The target is the growth arrest and DNA damage-inducible protein GADD45 alpha from the scallop family, Pectinidae. Its binding site is a helical surface mixing hydrophobic and polar side chains, faced by two helices of a 66-residue minibinder.

Target sequence: MTFPEDTESTMPTPNRTSLKLGDAMQTVLASAMLESRVTCGAFECAQQLQNDPDNVVMCVLPVHPIQEDVTIQIQHTLIQAFCWENDIKVIKVDTMKKLSKILTMKFPEDNNNVANTCAVDADFSCVLIRALSPITDPALLQLLEPTDHPIIELPE

Starting binder: RRRRRRRRIRRLLIREAFNIFLRVLKSLKLARKRKNDDDDDPPRKLEEAIIALFFLFKFFEKVLNN

Predicted starting complex, target first:
């Protein structure tokens, strides 16, 4: 018997939502928060970059409308240039509001270990993610691929 | 070679600019946090930090375009 098709054939097309990268980013941020690998704030991130950039694998910058605060764009330019010179991936996400929501999330099993999450009133204009080699998290590996990612739409 | 030397100089200039940037960011953070008794006079320190950021941006633009 030749092969009856396990493809019922009209169907298997790859499908992806426009939010797949956003889910990867949320997963990476959540894992990094639980393992205390996140730095939040423009000053705190710049300090980390200057003192110890070697474990920084990614910089996450929310898109910021010009009318809100032009100094944030200046800060982003300087941080991006430094990251570029140190081979640190820079990824932009669509809003600071969504980013801050992820970074202030409470974890059910955390039992007050959330000392490593960002404070609600912290500066969310710049976020660094640290990781030690070898990197095994598939979501992180996807985001670190040497391709130009679009502005990532974070999940609500 | 000439491109290697230029890249090394750019790296040094970026590092110097980043040191100044870090001090400006610290001042900005302190100025926004300061809630003094005497007066509401934090706008002057904030304004000075913003001006410093603008000069750093212009310097950095020059370095990156060279």
């Amino acid at each position: 018997m030749t092969f009856p098709e396990d493809t019922e054939s009209t169907m298997p097309t790859p499908n992806r939502t426009s939010l797949k990268l956003g889910d990867a980013m949320q997963t990476v941020l959540a894992s990094a928060m639980l393992e205390s690998r996140v730095t939040c704030g423009a000053f705190e991130c710049a300090q980390q970059l200057q003192n110890d950039p070697d474990n920084v694998v990614m910089c996450v910058l929310p898109v910021h409308p010009i009318q809100e605060d032009v100094t944030i764009q200046i800060q982003h330019t300087l941080i991006q240039a430094f990251c570029w010179e140190n081979d640190i991936k820079v990824i932009k996400v669509d809003t600071m509001k969504k980013l801050s929501k992820i970074l202030t999330m409470k974890f059910p099993e955390d039992n007050n270990n959330v000392a490593n999450t960002c404070a609600v009133d912290a500066d969310f204009s710049c976020v660094l993610i640290r990781a030690l080699s070898p990197i095994t998290d598939p979501a992180l590996l996807q985001l670190l691929e040497p391709t130009d990612h679009p502005i990532i739409e974070l999940p609500e | 070679r000439r491109r290697r030397r230029r890249r090394r100089i750019r790296r040094l200039l970026i590092r110097e600019a980043f040191n100044i940037f870090l001090r400006v960011l610290k001042s900005l953070k302190l100025a926004r946090k300061r809630k003094n008794d005497d007066d509401d006079d934090p706008p002057r320190k904030l304004e000075e930090a913003i001006i410093a950021l603008f000069f750093l941006f212009k310097f950095f633009e020059k370095v990156l375009n060279n």

All structures and binding outcomes here come from computation, and none has been measured. Each step makes swaps in the binder and is compared with the working design, the best so far, which changes only when a variant outperforms it.

Binder Leu25, in the first helix, rests against the target's Ala42, Phe43 and Gln75, and Leu53, in the second, against the target's Thr71 and Gln75. What comes of changing leucine 25 to phenylalanine and leucine 53 to glutamine? Computed binding goes down sharply, and the binder finds no reliable placement. The ring may crowd its spot, or glutamine may remove useful hydrophobic surface.

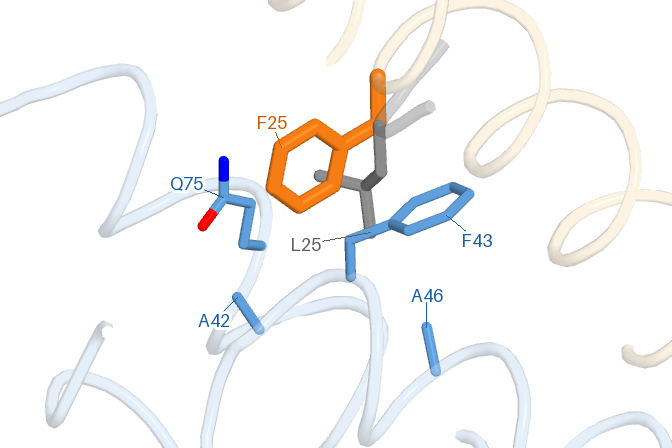
Leucine 25 to phenylalanine near target Ala42, Phe43 and Gln75, with the old side chain gray, the new one orange and target residues blue. The close-ups each come from a single predicted structure, whose polar contacts are dashed; the discussion ignores those that don't recur across predictions.

What about lysine 29 to proline with phenylalanine 54 to alanine, where the lysine forms a salt bridge with target Glu44 and the phenylalanine grazes target Ile74? The modelled interface deteriorates badly, leaving the binder's position uncertain. Proline loses the charge and tends to break helices, while alanine could weaken the binder's own packing.

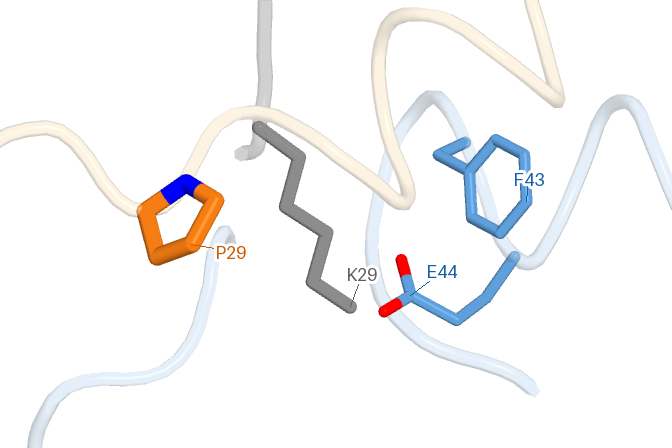
Lysine 29 to proline, overlaid on the earlier pose, near target Phe43 and Glu44.

Binder Ala17 has no lasting target contact, and Phe57 lies against the target's Ile74 and Thr77. How do alanine 17 to isoleucine and phenylalanine 57 to tyrosine fare? They are predicted to improve binding, and both enter the working design. Ile17 brushes target Leu78, and Tyr57 sits on target Leu78 and Ala81. Contacts shift elsewhere: binder Phe18 reaches target Ile79, while binder Arg32 loses its salt bridge to target Asp69. Better coverage of the hydrophobic patch may explain the gain, though neither swap can be credited alone.

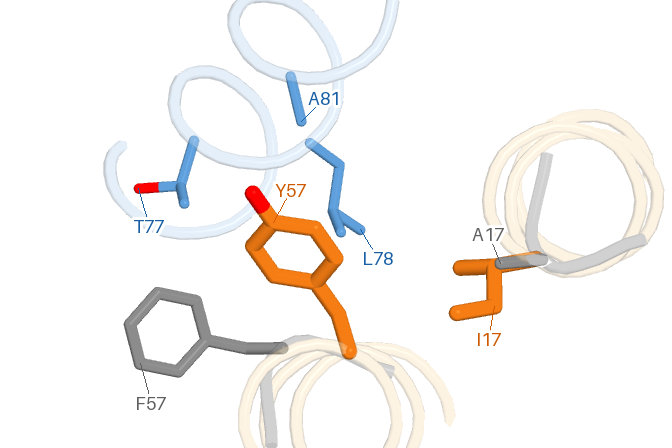
Phenylalanine 57 to tyrosine and alanine 17 to isoleucine near target Thr77, Leu78 and Ala81, with the old binder overlaid on the new pose.

Binder Glu47 touches target Thr71 and lies near the like-charged target Asp69, while Ile50 meets the target's Thr71, Ile74 and Gln75. What follows from glutamate 47 to asparagine and isoleucine 50 to tyrosine? Computed binding goes down. Asn47 makes no steady contact, and Tyr50 keeps only Thr71. Lost packing probably outweighs any relief from charge repulsion.

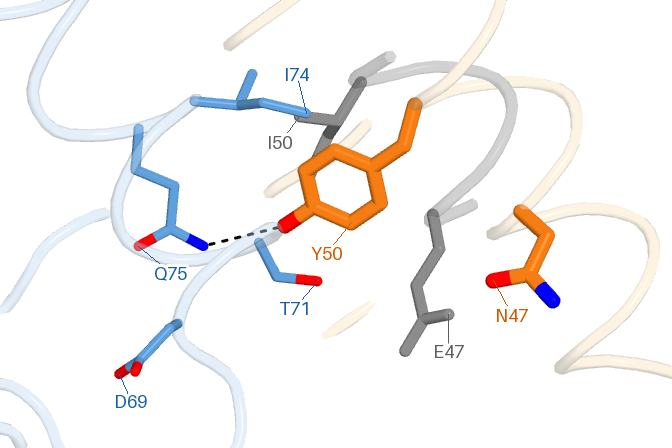
Isoleucine 50 to tyrosine and glutamate 47 to asparagine near target Asp69, Thr71, Ile74 and Gln75.

Binder Leu25 and Lys26 both lean on target Phe43. What happens with leucine 25 to methionine and lysine 26 to tyrosine? The pair is predicted to impair binding. Both new residues keep the old partners, so the contacts do not explain the decline.

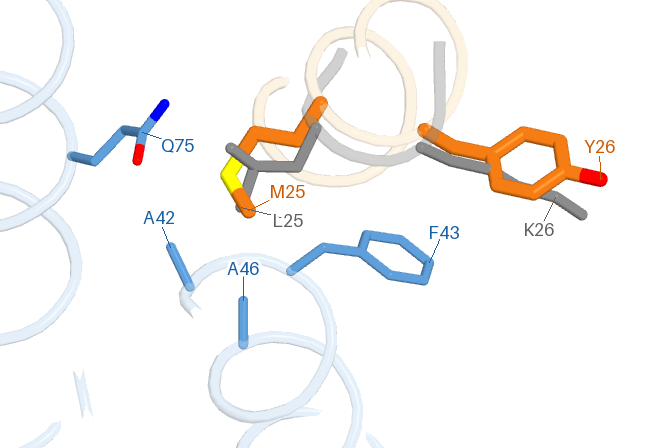
Leucine 25 to methionine and lysine 26 to tyrosine near target Ala42, Phe43, Ala46 and Gln75.

How does the design respond to leucine 25 to tyrosine and isoleucine 50 to tryptophan, at two positions that flank target Gln75? Computed binding drops steeply. Both rings retain the earlier contacts, and Tyr25 even adds a hydrogen bond to target Asp123, although binder Glu47 leaves target Thr71. The extra bulk may strain the fit, and a new hydrogen bond is no guarantee of a gain.

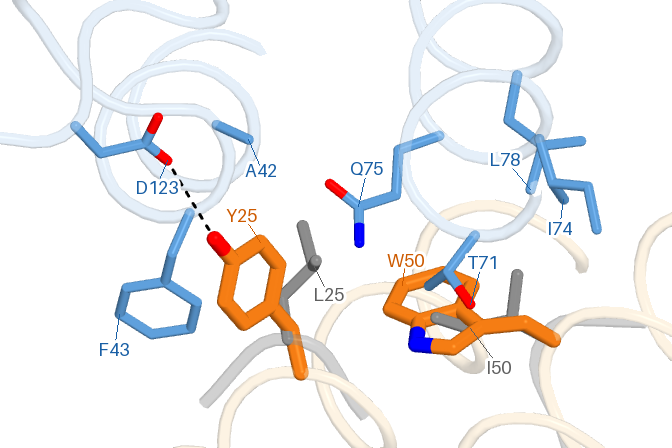
Leucine 25 to tyrosine and isoleucine 50 to tryptophan near target Phe43, Thr71, Ile74, Gln75 and Asp123.

Binder Arg11 only skims target Glu85, whereas Phe21 covers the target's Gln75, Leu78 and Ile79. What do arginine 11 to lysine and phenylalanine 21 to leucine do? The modelled interface improves, and the working design takes both. Lys11 still skims Glu85, and Leu21 touches only Leu78. Leucine may let the helix settle more comfortably despite having fewer partners, though the lysine could also contribute.

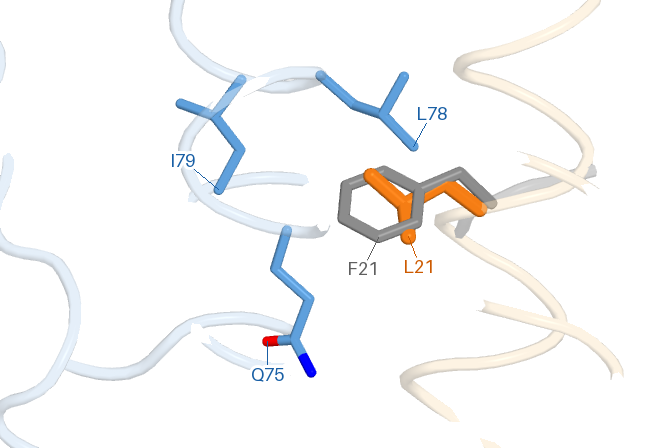
Phenylalanine 21 to leucine near target Gln75, Leu78 and Ile79.

Where does lysine 11 to glutamine lead, away from a charged residue beside target Glu85, when paired with leucine 25 to methionine at the target's Ala42, Phe43 and Gln75? Computed binding goes down. Gln11 still grazes Glu85, and Met25 adds target Ala46. Methionine has now featured in two declines, suggesting that its flexible chain suits this spot less well than leucine, but the lost charge may matter too.

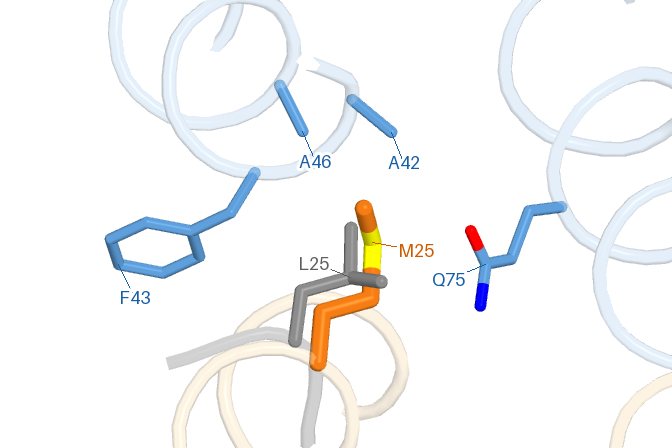
Leucine 25 to methionine near target Ala42, Phe43, Ala46 and Gln75.

Binder Phe18 nestles among the target's Ala46, Leu49, Ile79 and Phe82, and Lys26 touches target Phe43. What is the effect of phenylalanine 18 to methionine with lysine 26 to isoleucine? The swaps are predicted to impair binding severely, and no dependable pose emerges. The ring probably fills this hydrophobic pocket in a way methionine cannot, although isoleucine may share the blame.

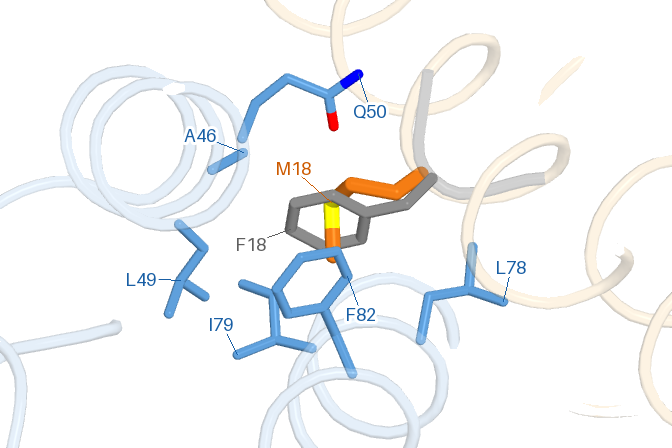
Phenylalanine 18 to methionine near target Ala46, Leu49, Ile79 and Phe82.

Binder Leu22 spans the target's Phe43, Ala46, Gln47 and Gln50. What if the swaps are leucine 22 to asparagine and, also on Phe43, lysine 26 to arginine? The modelled interface deteriorates greatly, and the binder can no longer be placed with confidence. Asparagine is the likelier cause, since it puts a polar amide, poorly suited to helices, where a hydrophobic group sat.

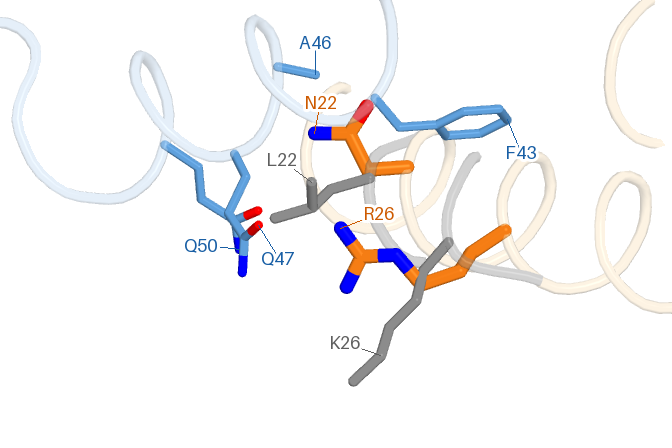
Leucine 22 to asparagine and lysine 26 to arginine near target Phe43, Ala46, Gln47 and Gln50.

And leucine 22 to valine alone, against those same target residues? Computed binding goes up, and valine joins the working design. Val22 keeps all of leucine's partners, and binder Phe18 now reaches target Leu78. A shorter side chain that remains hydrophobic may let the neighbouring ring seat more fully.

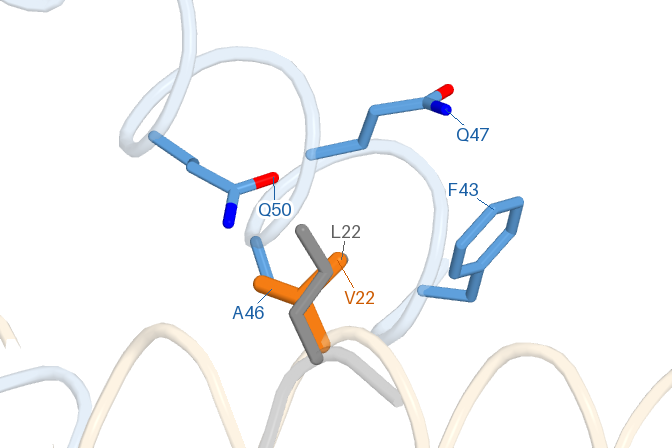
Leucine 22 to valine near target Phe43, Ala46, Gln47 and Gln50.

Binder Arg5 has no regular partner on the target, so what does arginine 5 to alanine do? Computed binding is essentially unchanged, and the swap is not kept. Alanine makes no steady contact either, as expected for a position outside the interface.

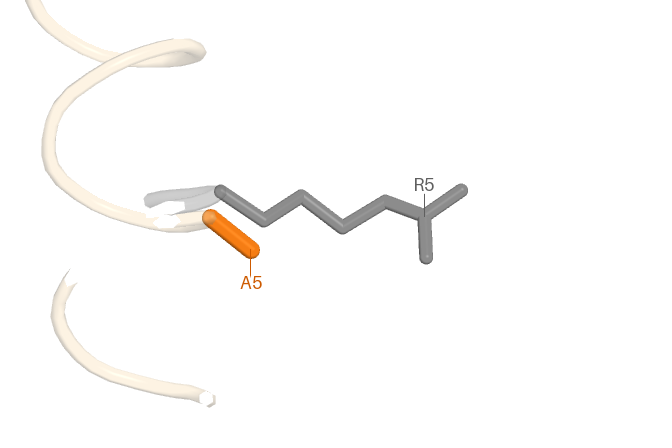
Arginine 5 to alanine, with no target residue near enough to draw.

Binder Ile14 lies on the target's Ala81, Phe82 and Glu85, and Leu21 on target Leu78. How do isoleucine 14 to tryptophan and leucine 21 to valine turn out? Computed binding falls a long way. Both positions keep their partners, but binder Ile17 and Phe18 lose Leu78, and binder Arg10 stops packing against Glu85, even as the second helix gains contacts. Tryptophan may wedge the first helix away, or valine may be too short.

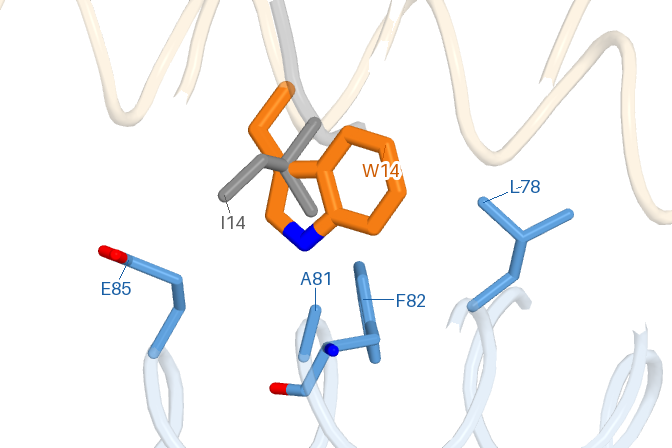
Isoleucine 14 to tryptophan near target Leu78, Ala81, Phe82 and Glu85.

What results from leucine 21 to threonine, at target Leu78, together with lysine 29 to arginine, at the salt bridge to target Glu44? The modelled interface deteriorates. Thr21 still touches Leu78, and Arg29 keeps the bridge and adds target Phe43, but binder Ile17, Glu47 and Ile50 each lose a contact. Like valine, threonine is short and branches near the backbone, so it may fill the space poorly; the arginine's share is unknown.

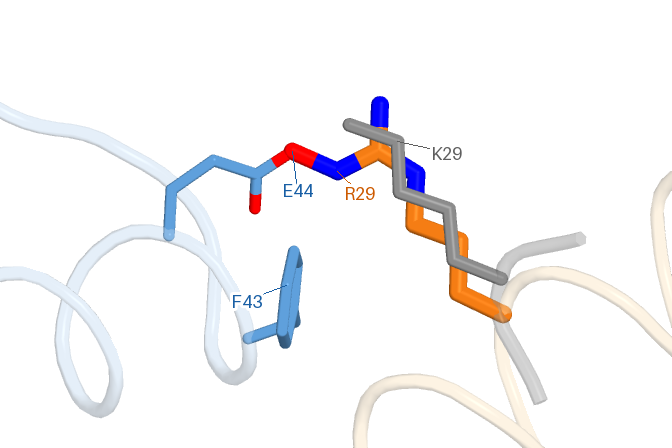
Lysine 29 to arginine near target Phe43 and Glu44.

How does isoleucine 14 to valine fare alone, against the target's Ala81, Phe82 and Glu85? Computed binding holds about level, and isoleucine stays. Valine reaches the same residues, so the extra carbon appears dispensable.

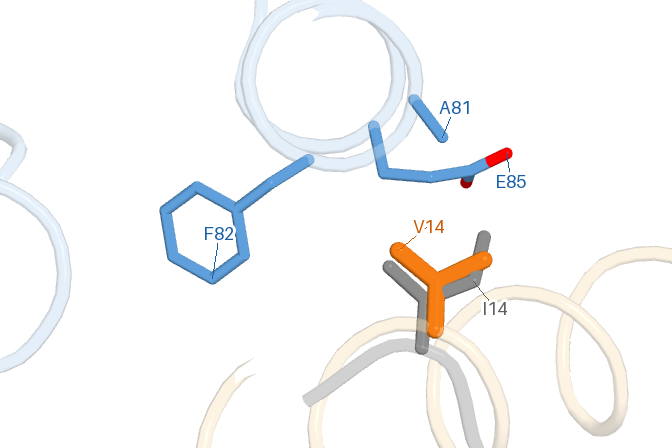
Isoleucine 14 to valine near target Ala81, Phe82 and Glu85.

Binder Arg10 rests on target Glu85, and Phe18 now contacts the target's Ala46, Leu49, Gln50, Leu78, Ile79 and Phe82. What happens with arginine 10 to tyrosine and phenylalanine 18 to tryptophan? They are predicted to impair binding greatly. Both keep their partners, and Trp18 adds a hydrogen bond to the backbone of Ala46, but binder Ile14 loses Glu85 and binder Ile17 loses Leu78. The larger ring may overfill the pocket, and removing a positive charge beside Glu85 could also hurt.

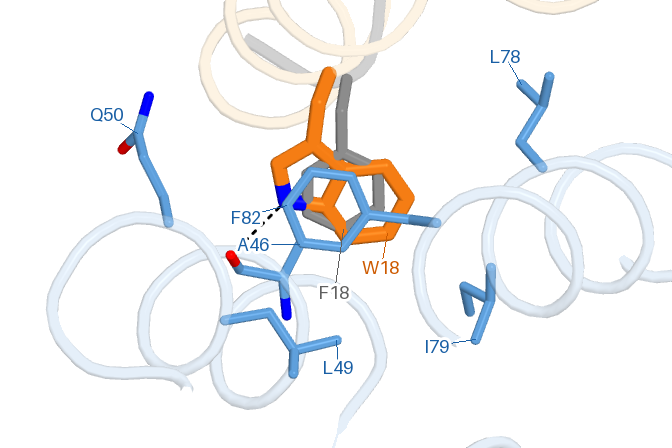
Phenylalanine 18 to tryptophan near target Ala46, Leu49, Gln50, Leu78, Ile79 and Phe82.

What about lysine 26 to arginine, on target Phe43, with serine 27 to arginine, where serine has no steady contact? The modelled interface is about as good as before, and neither swap is adopted. Arg26 still touches Phe43, and Arg27 finds no partner. This tolerance of Arg26 supports blaming Asn22 for the earlier collapse.

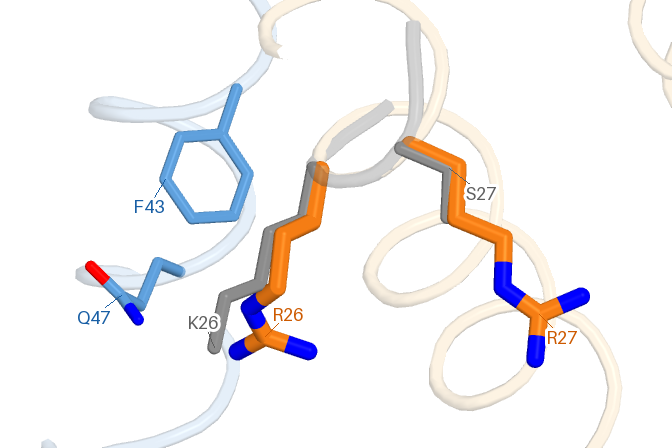
Lysine 26 to arginine and serine 27 to arginine near target Phe43 and Gln47.

Suppose lysine 26 to arginine, again at target Phe43, comes with phenylalanine 60 to tyrosine, a position that no longer touches the target consistently: what then? Computed binding hardly moves, so the working design stands. Arg26 keeps Phe43, Tyr60 stays clear, and binder Lys29 loses its packing against target Glu44. Both swaps preserve much of the original chemistry, which probably explains the indifference.

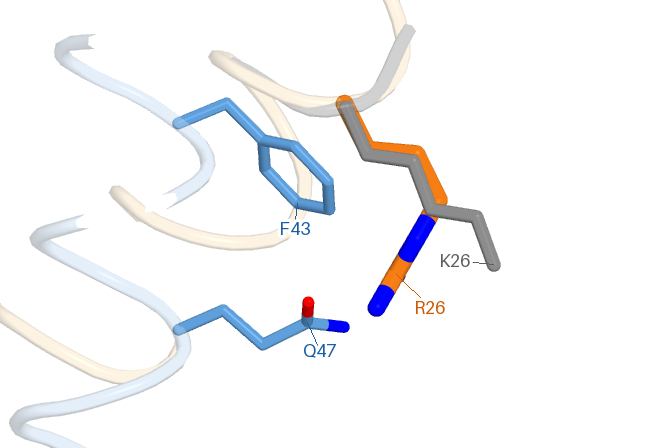
Lysine 26 to arginine near target Phe43 and Gln47.

The best design overall carries Lys11, Ile17, Leu21, Val22 and Tyr57. Its modelled interface is confidently placed, and its computed binding is far above that of the start.

Final binder: RRRRRRRRIRKLLIREIFNILVRVLKSLKLARKRKNDDDDDPPRKLEEAIIALFFLYKFFEKVLNN

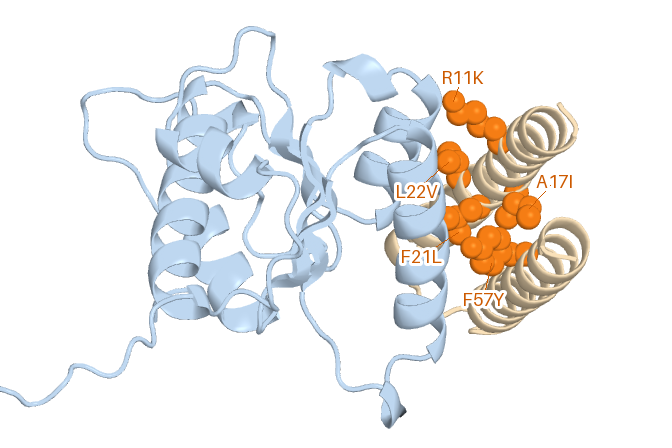
The final complex, with the target pale blue, the binder pale orange and side chains that differ from the start as orange spheres.

For this target, the predictions favor hydrophobic side chains of closely matched size along the first helix. Phe18 occupies the pocket around the target's Ala46, Leu49, Ile79 and Phe82, with Val22 and Leu25 against target Phe43, Ile17 and Leu21 against target Leu78, and isoleucine or valine at binder position 14 against target Phe82. On the second helix, they favor Ile50 against the target's Thr71, Ile74 and Gln75, and Tyr57 over its Thr77, Leu78 and Ala81. At the edges, the favored design keeps positive charges near target Glu44 and Glu85 and a hydrogen bond from binder Asn19 to target Gln50, while binder position 26 accepts lysine or arginine.

The predictions disfavor aromatic rings at binder positions 14, 25 and 50, methionine at 25, methionine or tryptophan at 18, valine or threonine at 21, asparagine at 22 and proline at 29. These warnings all come from paired swaps, so individual blame is uncertain. The firmest single lesson is valine at 22, where a smaller hydrophobic residue improves computed binding on its own.